Interviewer: The target is a UPF0029 domain-containing protein from Burkholderiaceae: MRAYTDAIANAMQSAQRVERIAYTELAIEIDYSDETRVRHWLDQHGHTLAASAYGMKVGLVVRLPASTEASARNELRDLTHGRGVFRDVE

The starting binder is a nanobody, numbered sequentially along its chain: QVQLQESGGGLVQAGGSLTLSCAVSGLPVSKYVMGWFRQAPGKEREFVAAIVPRVNFKYYTDSVKGRFTISRDNAKNTVFLQMNSLKPEDTAVYYCAATKLRIGLRVDEEEEYDYWGQGTQVTVSS

Modelled complex:
């Protein structure tokens, strides 16, 4: 879904031609017991899994529209019953 | 040509500290999963720690948690393993390893890693 046109273009044409959705990456470490619920949540919202890493915990990097980041954080915190730990993305 | 070169090993008394370095050429540590493994005499190589690029997820095997810290310096293209409160059972050859981050990567499995250093000996005396 496109909700906003970016008026600033690096090498691009004017904002009148292309709508842009600003995306962000959200990184969370979760327990294995929470993985199925979190993956289901990703599918329900159409969010993209950009990366995953498996060790003592499951690390997930989710790509989602920047406008949904705050609600996604709250929903993921609830889904993982507070066990999920958010990490900064560089 | 990718090269990983460990340094900083040596002999230390129990309770002491060492910092291992892994200087990397041929790939940017900022874009790779970097790991440390170790192999004691007569044992299989085992996972110690890993750091995931961009998001700095850090993984440790249970026996080193709270004592070892993995870190990286992207400007120097170098990965570090700070080892504190060393025990005789930490005695091993320590290896630096690298692989690209991908979906489903198991950071504690040595077969996941594409590039390896030659190792540096750490000996902890009691």
């Amino acid at each position: 879904m496109r909700a906003y046109t970016d008026a600033i273009a690096n090498a691009m044409q004017s904002a009148q031609r292309v709508e842009r959705i600003a995306y962000t990456e959200l990184a969370i470490e979760i327990d294995y017991s929470d993985e199925t619920r979190v993956r289901h949540w990703l599918d329900q919202h159409g969010h993209t899994l950009a990366a995953s890493a498996y060790g003592m915990k499951v690390g997930l990097v989710v790509r989602l529209p920047a406008s949904t980041e705050a609600s996604a954080r709250n929903e993921l915190r609830d889904l993982t019953h507070g066990r999920g730990v958010f990490r900064d993305v560089e | 040509q990718v090269q990983l070169q460990e340094s900083g090993g040596g002999l230390v008394q129990a309770g002491g500290s060492l910092t291992l370095s892994c200087a990397v050429s041929g790939l940017p540590v900022s874009k790779y999963v970097m790991g440390w493994f170790r192999q004691a005499p007569g044992k299989e190589r085992e996972f110690v720690a890993a750091i995931v690029p961009r998001v700095n997820f850090k993984y440790y095997t249970d026996s080193v948690k709270g004592r070892f810290t993995i870190s990286r310096d992207n400007a120097k293209n170098t990965v570090f393993l700070q080892m504190n409160s060393l025990k005789p059972e930490d005695t091993a050859v320590y290896y630096c390893a690298a692989t690209k981050l991908r979906i489903g990567l198991r950071v504690d499995e040595e077969e996941e890693y594409d590039y390896w250093g030659q190792g540096t000996q750490v000996t902890v005396s009691s």

Designer: Every structure and binding outcome here is computed rather than measured.

Interviewer: What does K58R do in the binder's CDR2?

Designer: Predicted affinity stays about level. Lys58 only grazes target Glu29, and arginine keeps the charge without finding a steady partner. The starting design stays.

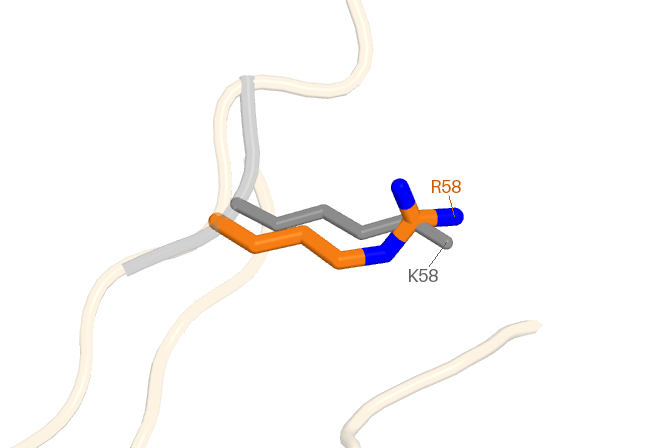
K58R, with the old side chain gray and the new one orange; target residues, blue in other close-ups, are too distant to appear. Throughout, dashed lines are the polar contacts of just the one model drawn; only those that persist from model to model count as bonds in the text.

Interviewer: What about N56K+G104S+D108S, spanning CDR2 and CDR3?

Designer: It ranks worse and is dropped. Binder Asn56 had hydrogen-bonded to target Glu90, and the binder's Gly104 backbone to target Ser52, while binder Asp108 brushed target Tyr54. The variant cannot be placed reliably, so no single edit can be blamed.

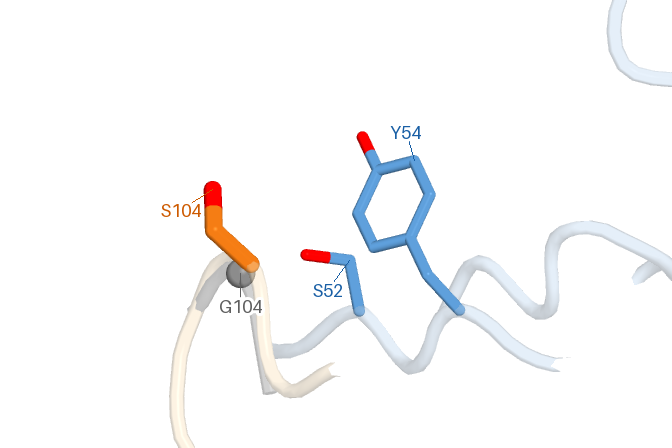
G104S beside target Ser52 and Tyr54.

Interviewer: How does F57R+I103S+L105H fare?

Designer: The calculation disfavors it. Binder Phe57 had covered target Ala27, Ile28, Glu29, Gly59 and Arg87, and binder Ile103 lay along target Leu49 to Ala51. Binder Leu105 shared a backbone hydrogen bond with target Tyr54. Polar replacements may spoil the packing, but the new arrangement is uncertain.

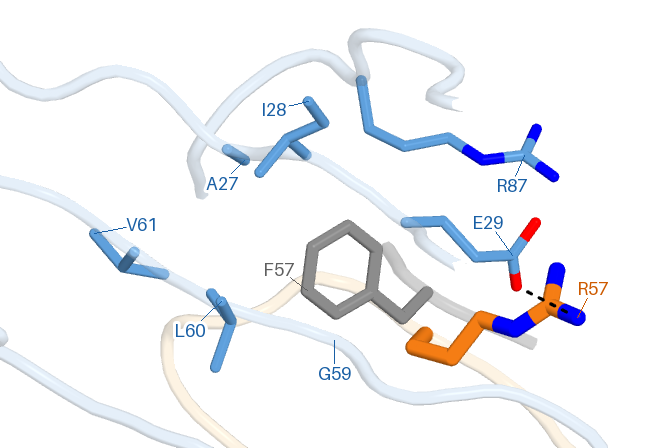
F57R with target residues including Ala27, Glu29 and Arg87.

Interviewer: And G104F+L105K+R106L+V107F, all in CDR3?

Designer: That is a predicted loss. The backbone of this binder stretch had hydrogen-bonded to target Ser52 and Tyr54. Replacing a flexible glycine and its neighbors could bend the loop away, though there is no dependable structure to confirm it.

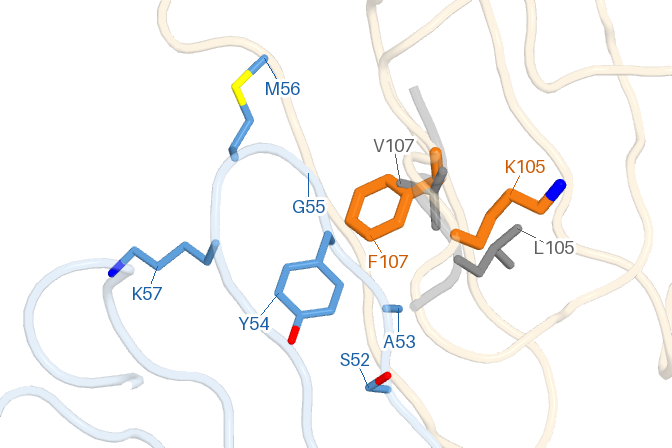
V107F and L105K along target Ser52 to Lys57.

Interviewer: What happens with F57R+Y59M+V107M?

Designer: Predicted affinity falls, and the binder's placement becomes unclear. Binder Tyr59 had hydrogen-bonded to the backbone of target Ala53 and Gly59, and methionine lacks its hydroxyl. Removing two aromatic rings from CDR2 plausibly hurts, but the edits are not separated.

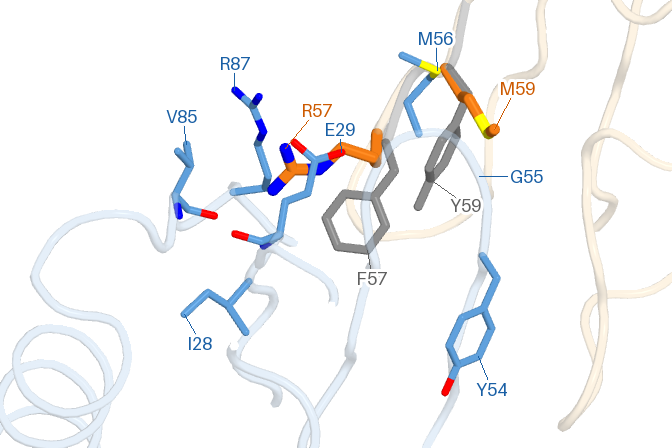
F57R and Y59M laid onto the earlier pose, near target Glu29, Tyr54 and Arg87.

Interviewer: What does D108A do alone?

Designer: It ranks about the same, so the start is retained. Binder Asp108 only skimmed target Tyr54, and alanine makes no lasting contact, suggesting that this charge contributes little.

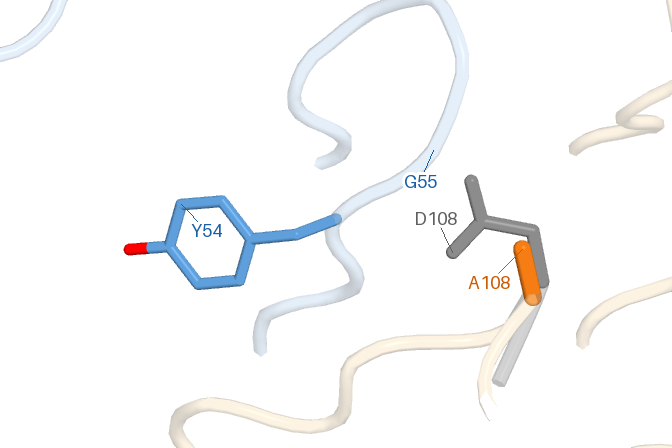
D108A near target Tyr54 and Gly55.

Interviewer: And R54K in CDR2?

Designer: The prediction hardly moves. Like the binder's arginine, lysine forms a salt bridge with target Glu25 and a backbone hydrogen bond with target Glu90, and it also rests against target Val89. Either positive residue seems to serve, and Arg54 stays.

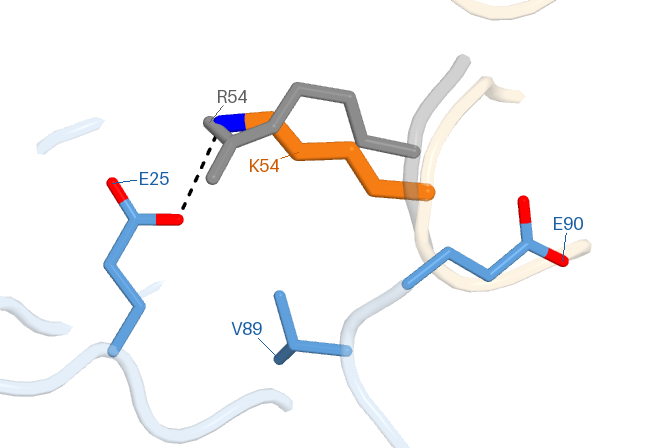
R54K with target Glu25, Val89 and Glu90.

Interviewer: How does L101I+I103L+R106E compare?

Designer: It is predicted to diminish binding. Binder Leu101 and Ile103 had together covered target Leu49 to Ala51, with binder Arg106 just reaching target Tyr54. Altered branching or the reversed charge could be responsible, but the new contacts cannot be trusted.

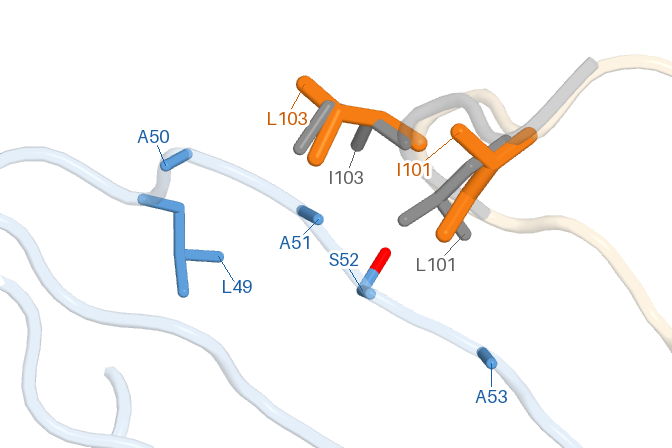
I103L and L101I along target Leu49 to Ala53.

Interviewer: What about I103T+R106F+V107F?

Designer: This ranks worse, with no reliable placement. Threonine offers less nonpolar surface to target Leu49 through Ala51, and adjacent phenylalanines might disturb the backbone bond from binder Val107 to target Tyr54. Both explanations are conjecture.

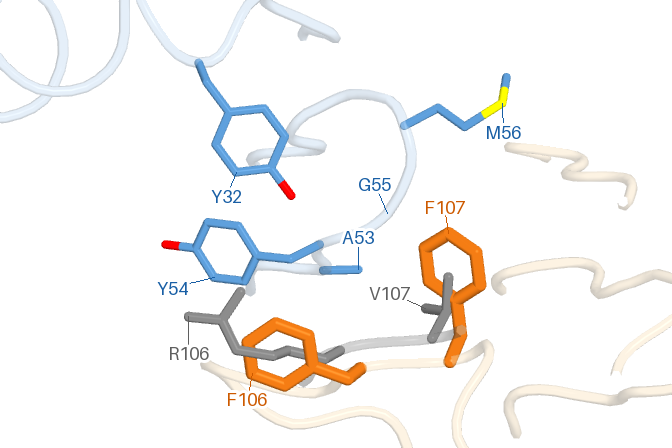
V107F and R106F near target Tyr32 and Ala53 to Met56.

Interviewer: What comes of F57W+L101F+I103V+R106P?

Designer: Predicted binding is essentially unchanged, so none is kept. Binder Trp57 trades target Ile28 for Leu60 and Val61, binder Phe101 spreads further, and binder Val103 loses target Ala50. Backbone bonds to target Ser52 appear, while binder Tyr59 loses its bond to target Ala53. These changes may cancel out.

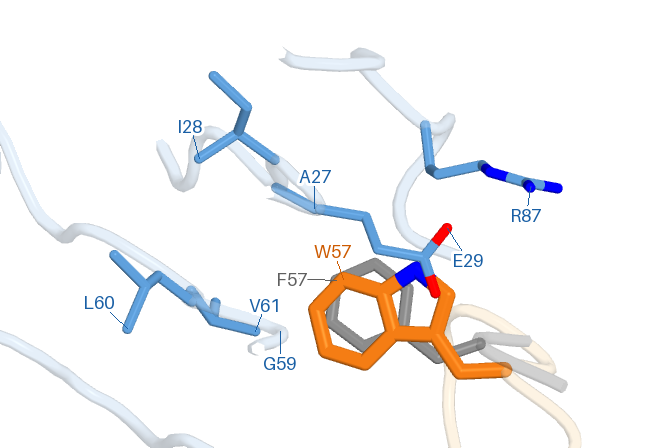
F57W with target residues including Ala27, Leu60, Val61 and Arg87.

Interviewer: And V107F by itself?

Designer: Predicted affinity rises sharply, making this the best design so far. The binder shifts, and its residue 107 exchanges a backbone bond with target Tyr54 for one with target Ser52, laying its ring across Ala51 to Ala53 on that strand. Those small side chains probably leave room for it. Meanwhile, binder Val55 leaves target Val89 for Glu25, Leu26 and Asp88, and binder Arg54 loses its bond to target Glu90.

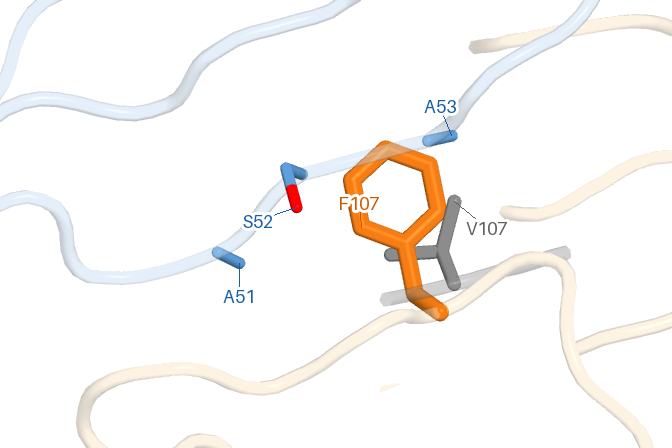
V107F at target Ala51 to Ala53, with the old binder laid onto the new pose.

Interviewer: With Phe107 in place, what does G104S do?

Designer: It brings a large predicted loss and is discarded. Binder Gly104 had paired with the backbone of target Ala50, whereas serine bonds to target Ser52. The binder moves again, and its Val55 gives up the newly acquired contacts. Glycine may permit a loop shape that a side chain discourages.

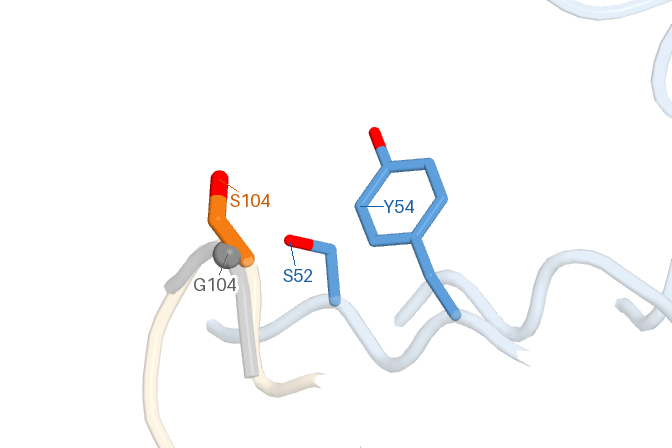
G104S by target Ser52 and Tyr54, with the old binder laid onto the new pose.

Interviewer: How about I103V?

Designer: The calculation strongly disfavors it. In the Phe107 design, binder Ile103 leans against target Thr48. Valine is one carbon smaller and may not reach, although the variant's position is too uncertain to tell.

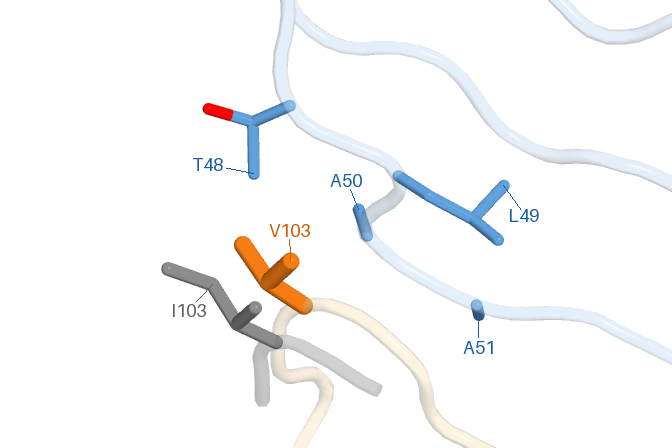
I103V laid onto the earlier pose, beside target Thr48 to Ala51.

Interviewer: And the combination N56G+K58I+I103V?

Designer: It ranks far worse. Binder positions 56 and 58 have no stable partner before or after, while binder residue 103 moves from target Thr48 to Ala51 as the pose shifts. Valine is a suspect, given its result alone. The Phe107 design stays.

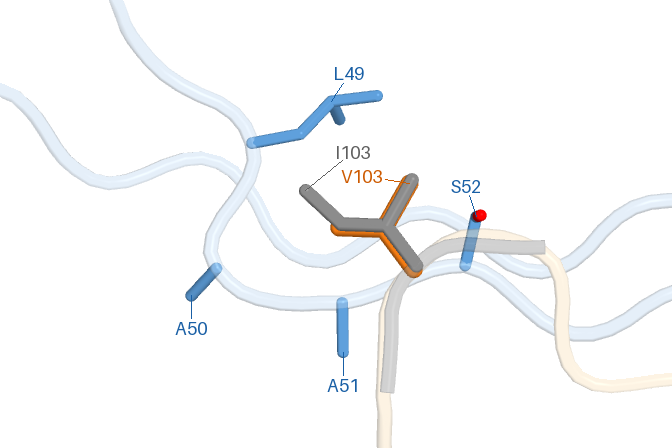
I103V near target Leu49 to Ser52, with the old binder laid onto the new pose.

Interviewer: What does P53A+N56G+F107V give?

Designer: A large predicted gain, and it becomes the best design so far. The pose shifts, and the binder's restored Val107 bonds to the backbone of target Tyr54 and touches target Ala53. Binder Arg54 regains its bond to target Glu90, and binder Arg54 and Val55 both meet target Val89.

Only P53A+N56G now distinguishes this design from the start. Binder Ala53 and Gly56 merely brush target Glu90 and Glu29, respectively, so their contacts explain little. Together they may let CDR2 settle more comfortably.

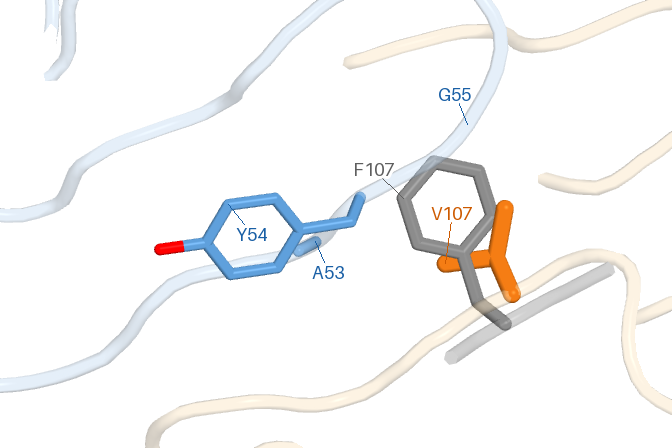
F107V at target Ala53 to Gly55, with the old binder laid onto the new pose.

Interviewer: From there, what about V52S+V55I+G56A+G104D?

Designer: Predicted affinity falls steeply, so these are left behind. Binder Asp104 gains a salt bridge to target Arg39, and binder Ile55 reaches target Val61. However, binder Tyr59 loses its bond to target Gly59, and binder Arg54 and Val107 lose packing. Replacing two glycines may strain the loops more than the new contacts repay.

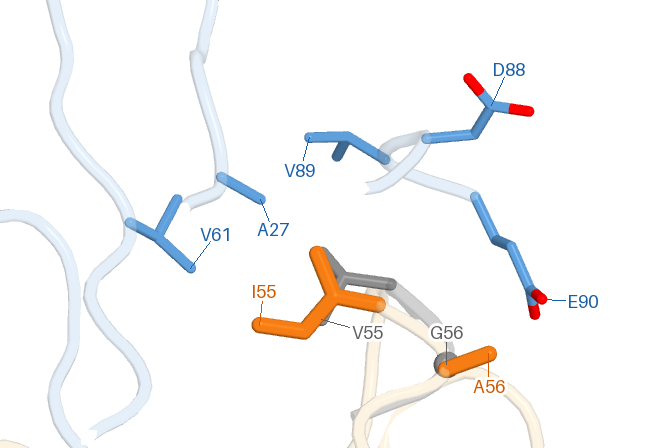
V55I and G56A with target Ala27, Val61 and Asp88 to Glu90.

Interviewer: How does I103M fare?

Designer: It is predicted to diminish binding greatly. Methionine adds target Ala50 to isoleucine's contacts with target Leu49 and Ala51. Yet binder Arg102 loses its backbone bond to target Ser52, and binder Val107 leaves target Ala53. The longer side chain may unsettle the surrounding loop.

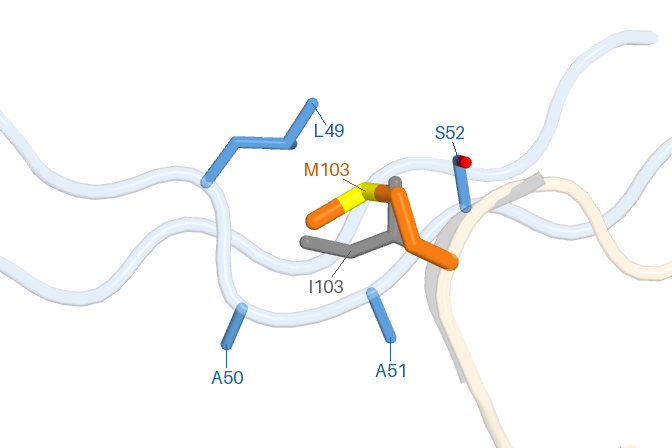
I103M beside target Leu49 to Ser52.

Interviewer: What about P28T+K31N+V55T+K58I?

Designer: This step is favored by the calculation and gives the best design so far. Binder positions 28 and 31, in CDR1, have no steady target contact before or after. Binder Thr55 keeps valine's contact with target Ala27 but loses target Val89. Binder Ile58 grazes target Glu29, as lysine did, and now target Lys57 too. These contacts do not explain the gain, and no edit can take sole credit.

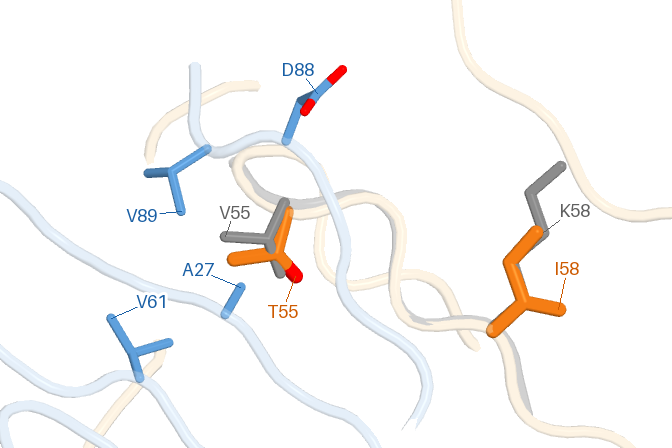
V55T and K58I with target Ala27, Val61, Asp88 and Val89.

Interviewer: And I103L?

Designer: It ranks about level, so the binder keeps Ile103. Leucine preserves the contacts with target Ala50 and Ala51 and adds target Leu49. A branched side chain of equal size appears acceptable here.

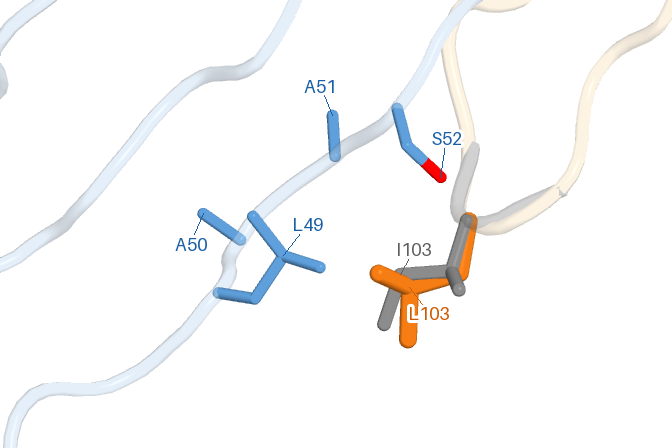
I103L beside target Leu49 to Ser52.

Interviewer: Which design is best overall?

Designer: The one carrying P28T+K31N+P53A+V55T+N56G+K58I, which ranks far better than the start and has a confidently predicted interface: QVQLQESGGGLVQAGGSLTLSCAVSGLTVSNYVMGWFRQAPGKEREFVAAIVARTGFIYYTDSVKGRFTISRDNAKNTVFLQMNSLKPEDTAVYYCAATKLRIGLRVDEEEEYDYWGQGTQVTVSS

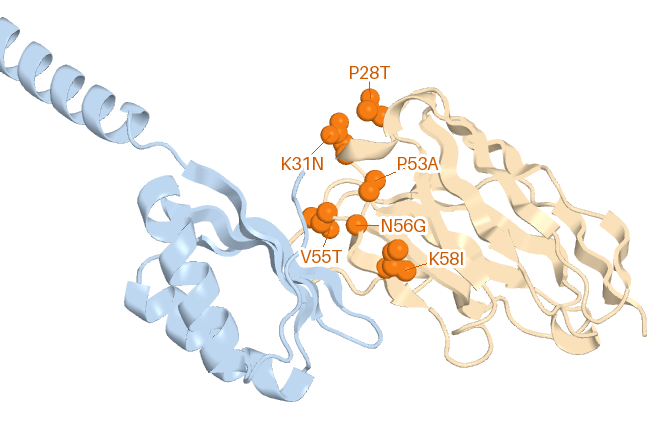
The final complex, with the target pale blue, the binder pale orange and side chains that differ from the start as orange spheres.

Interviewer: What does this target want from a binder?

Designer: The predictions favor a CDR3 whose backbone pairs with the target strand at Ser52 and Tyr54, through binder Arg102, Gly104, Leu105 and Val107. Nonpolar binder side chains at 101, 103 and 107 cover target Ala50, Ala51 and Ala53. Isoleucine or leucine suits 103, and glycine is preferred at 104. Position 107 depends on context: phenylalanine is favored in the starting sequence, but the best design pairs valine with binder Ala53 and Gly56.

In CDR2, they favor a positive residue at 54 facing target Glu25, an aromatic ring at 57 over the patch around target Ala27, and tyrosine at 59 bonding to the target backbone.

They argue against methionine at binder position 103, valine there alongside Phe107, and combinations that make the nonpolar anchors polar. Added contacts, even a salt bridge, can accompany a predicted loss when existing hydrogen bonds to the target backbone give way.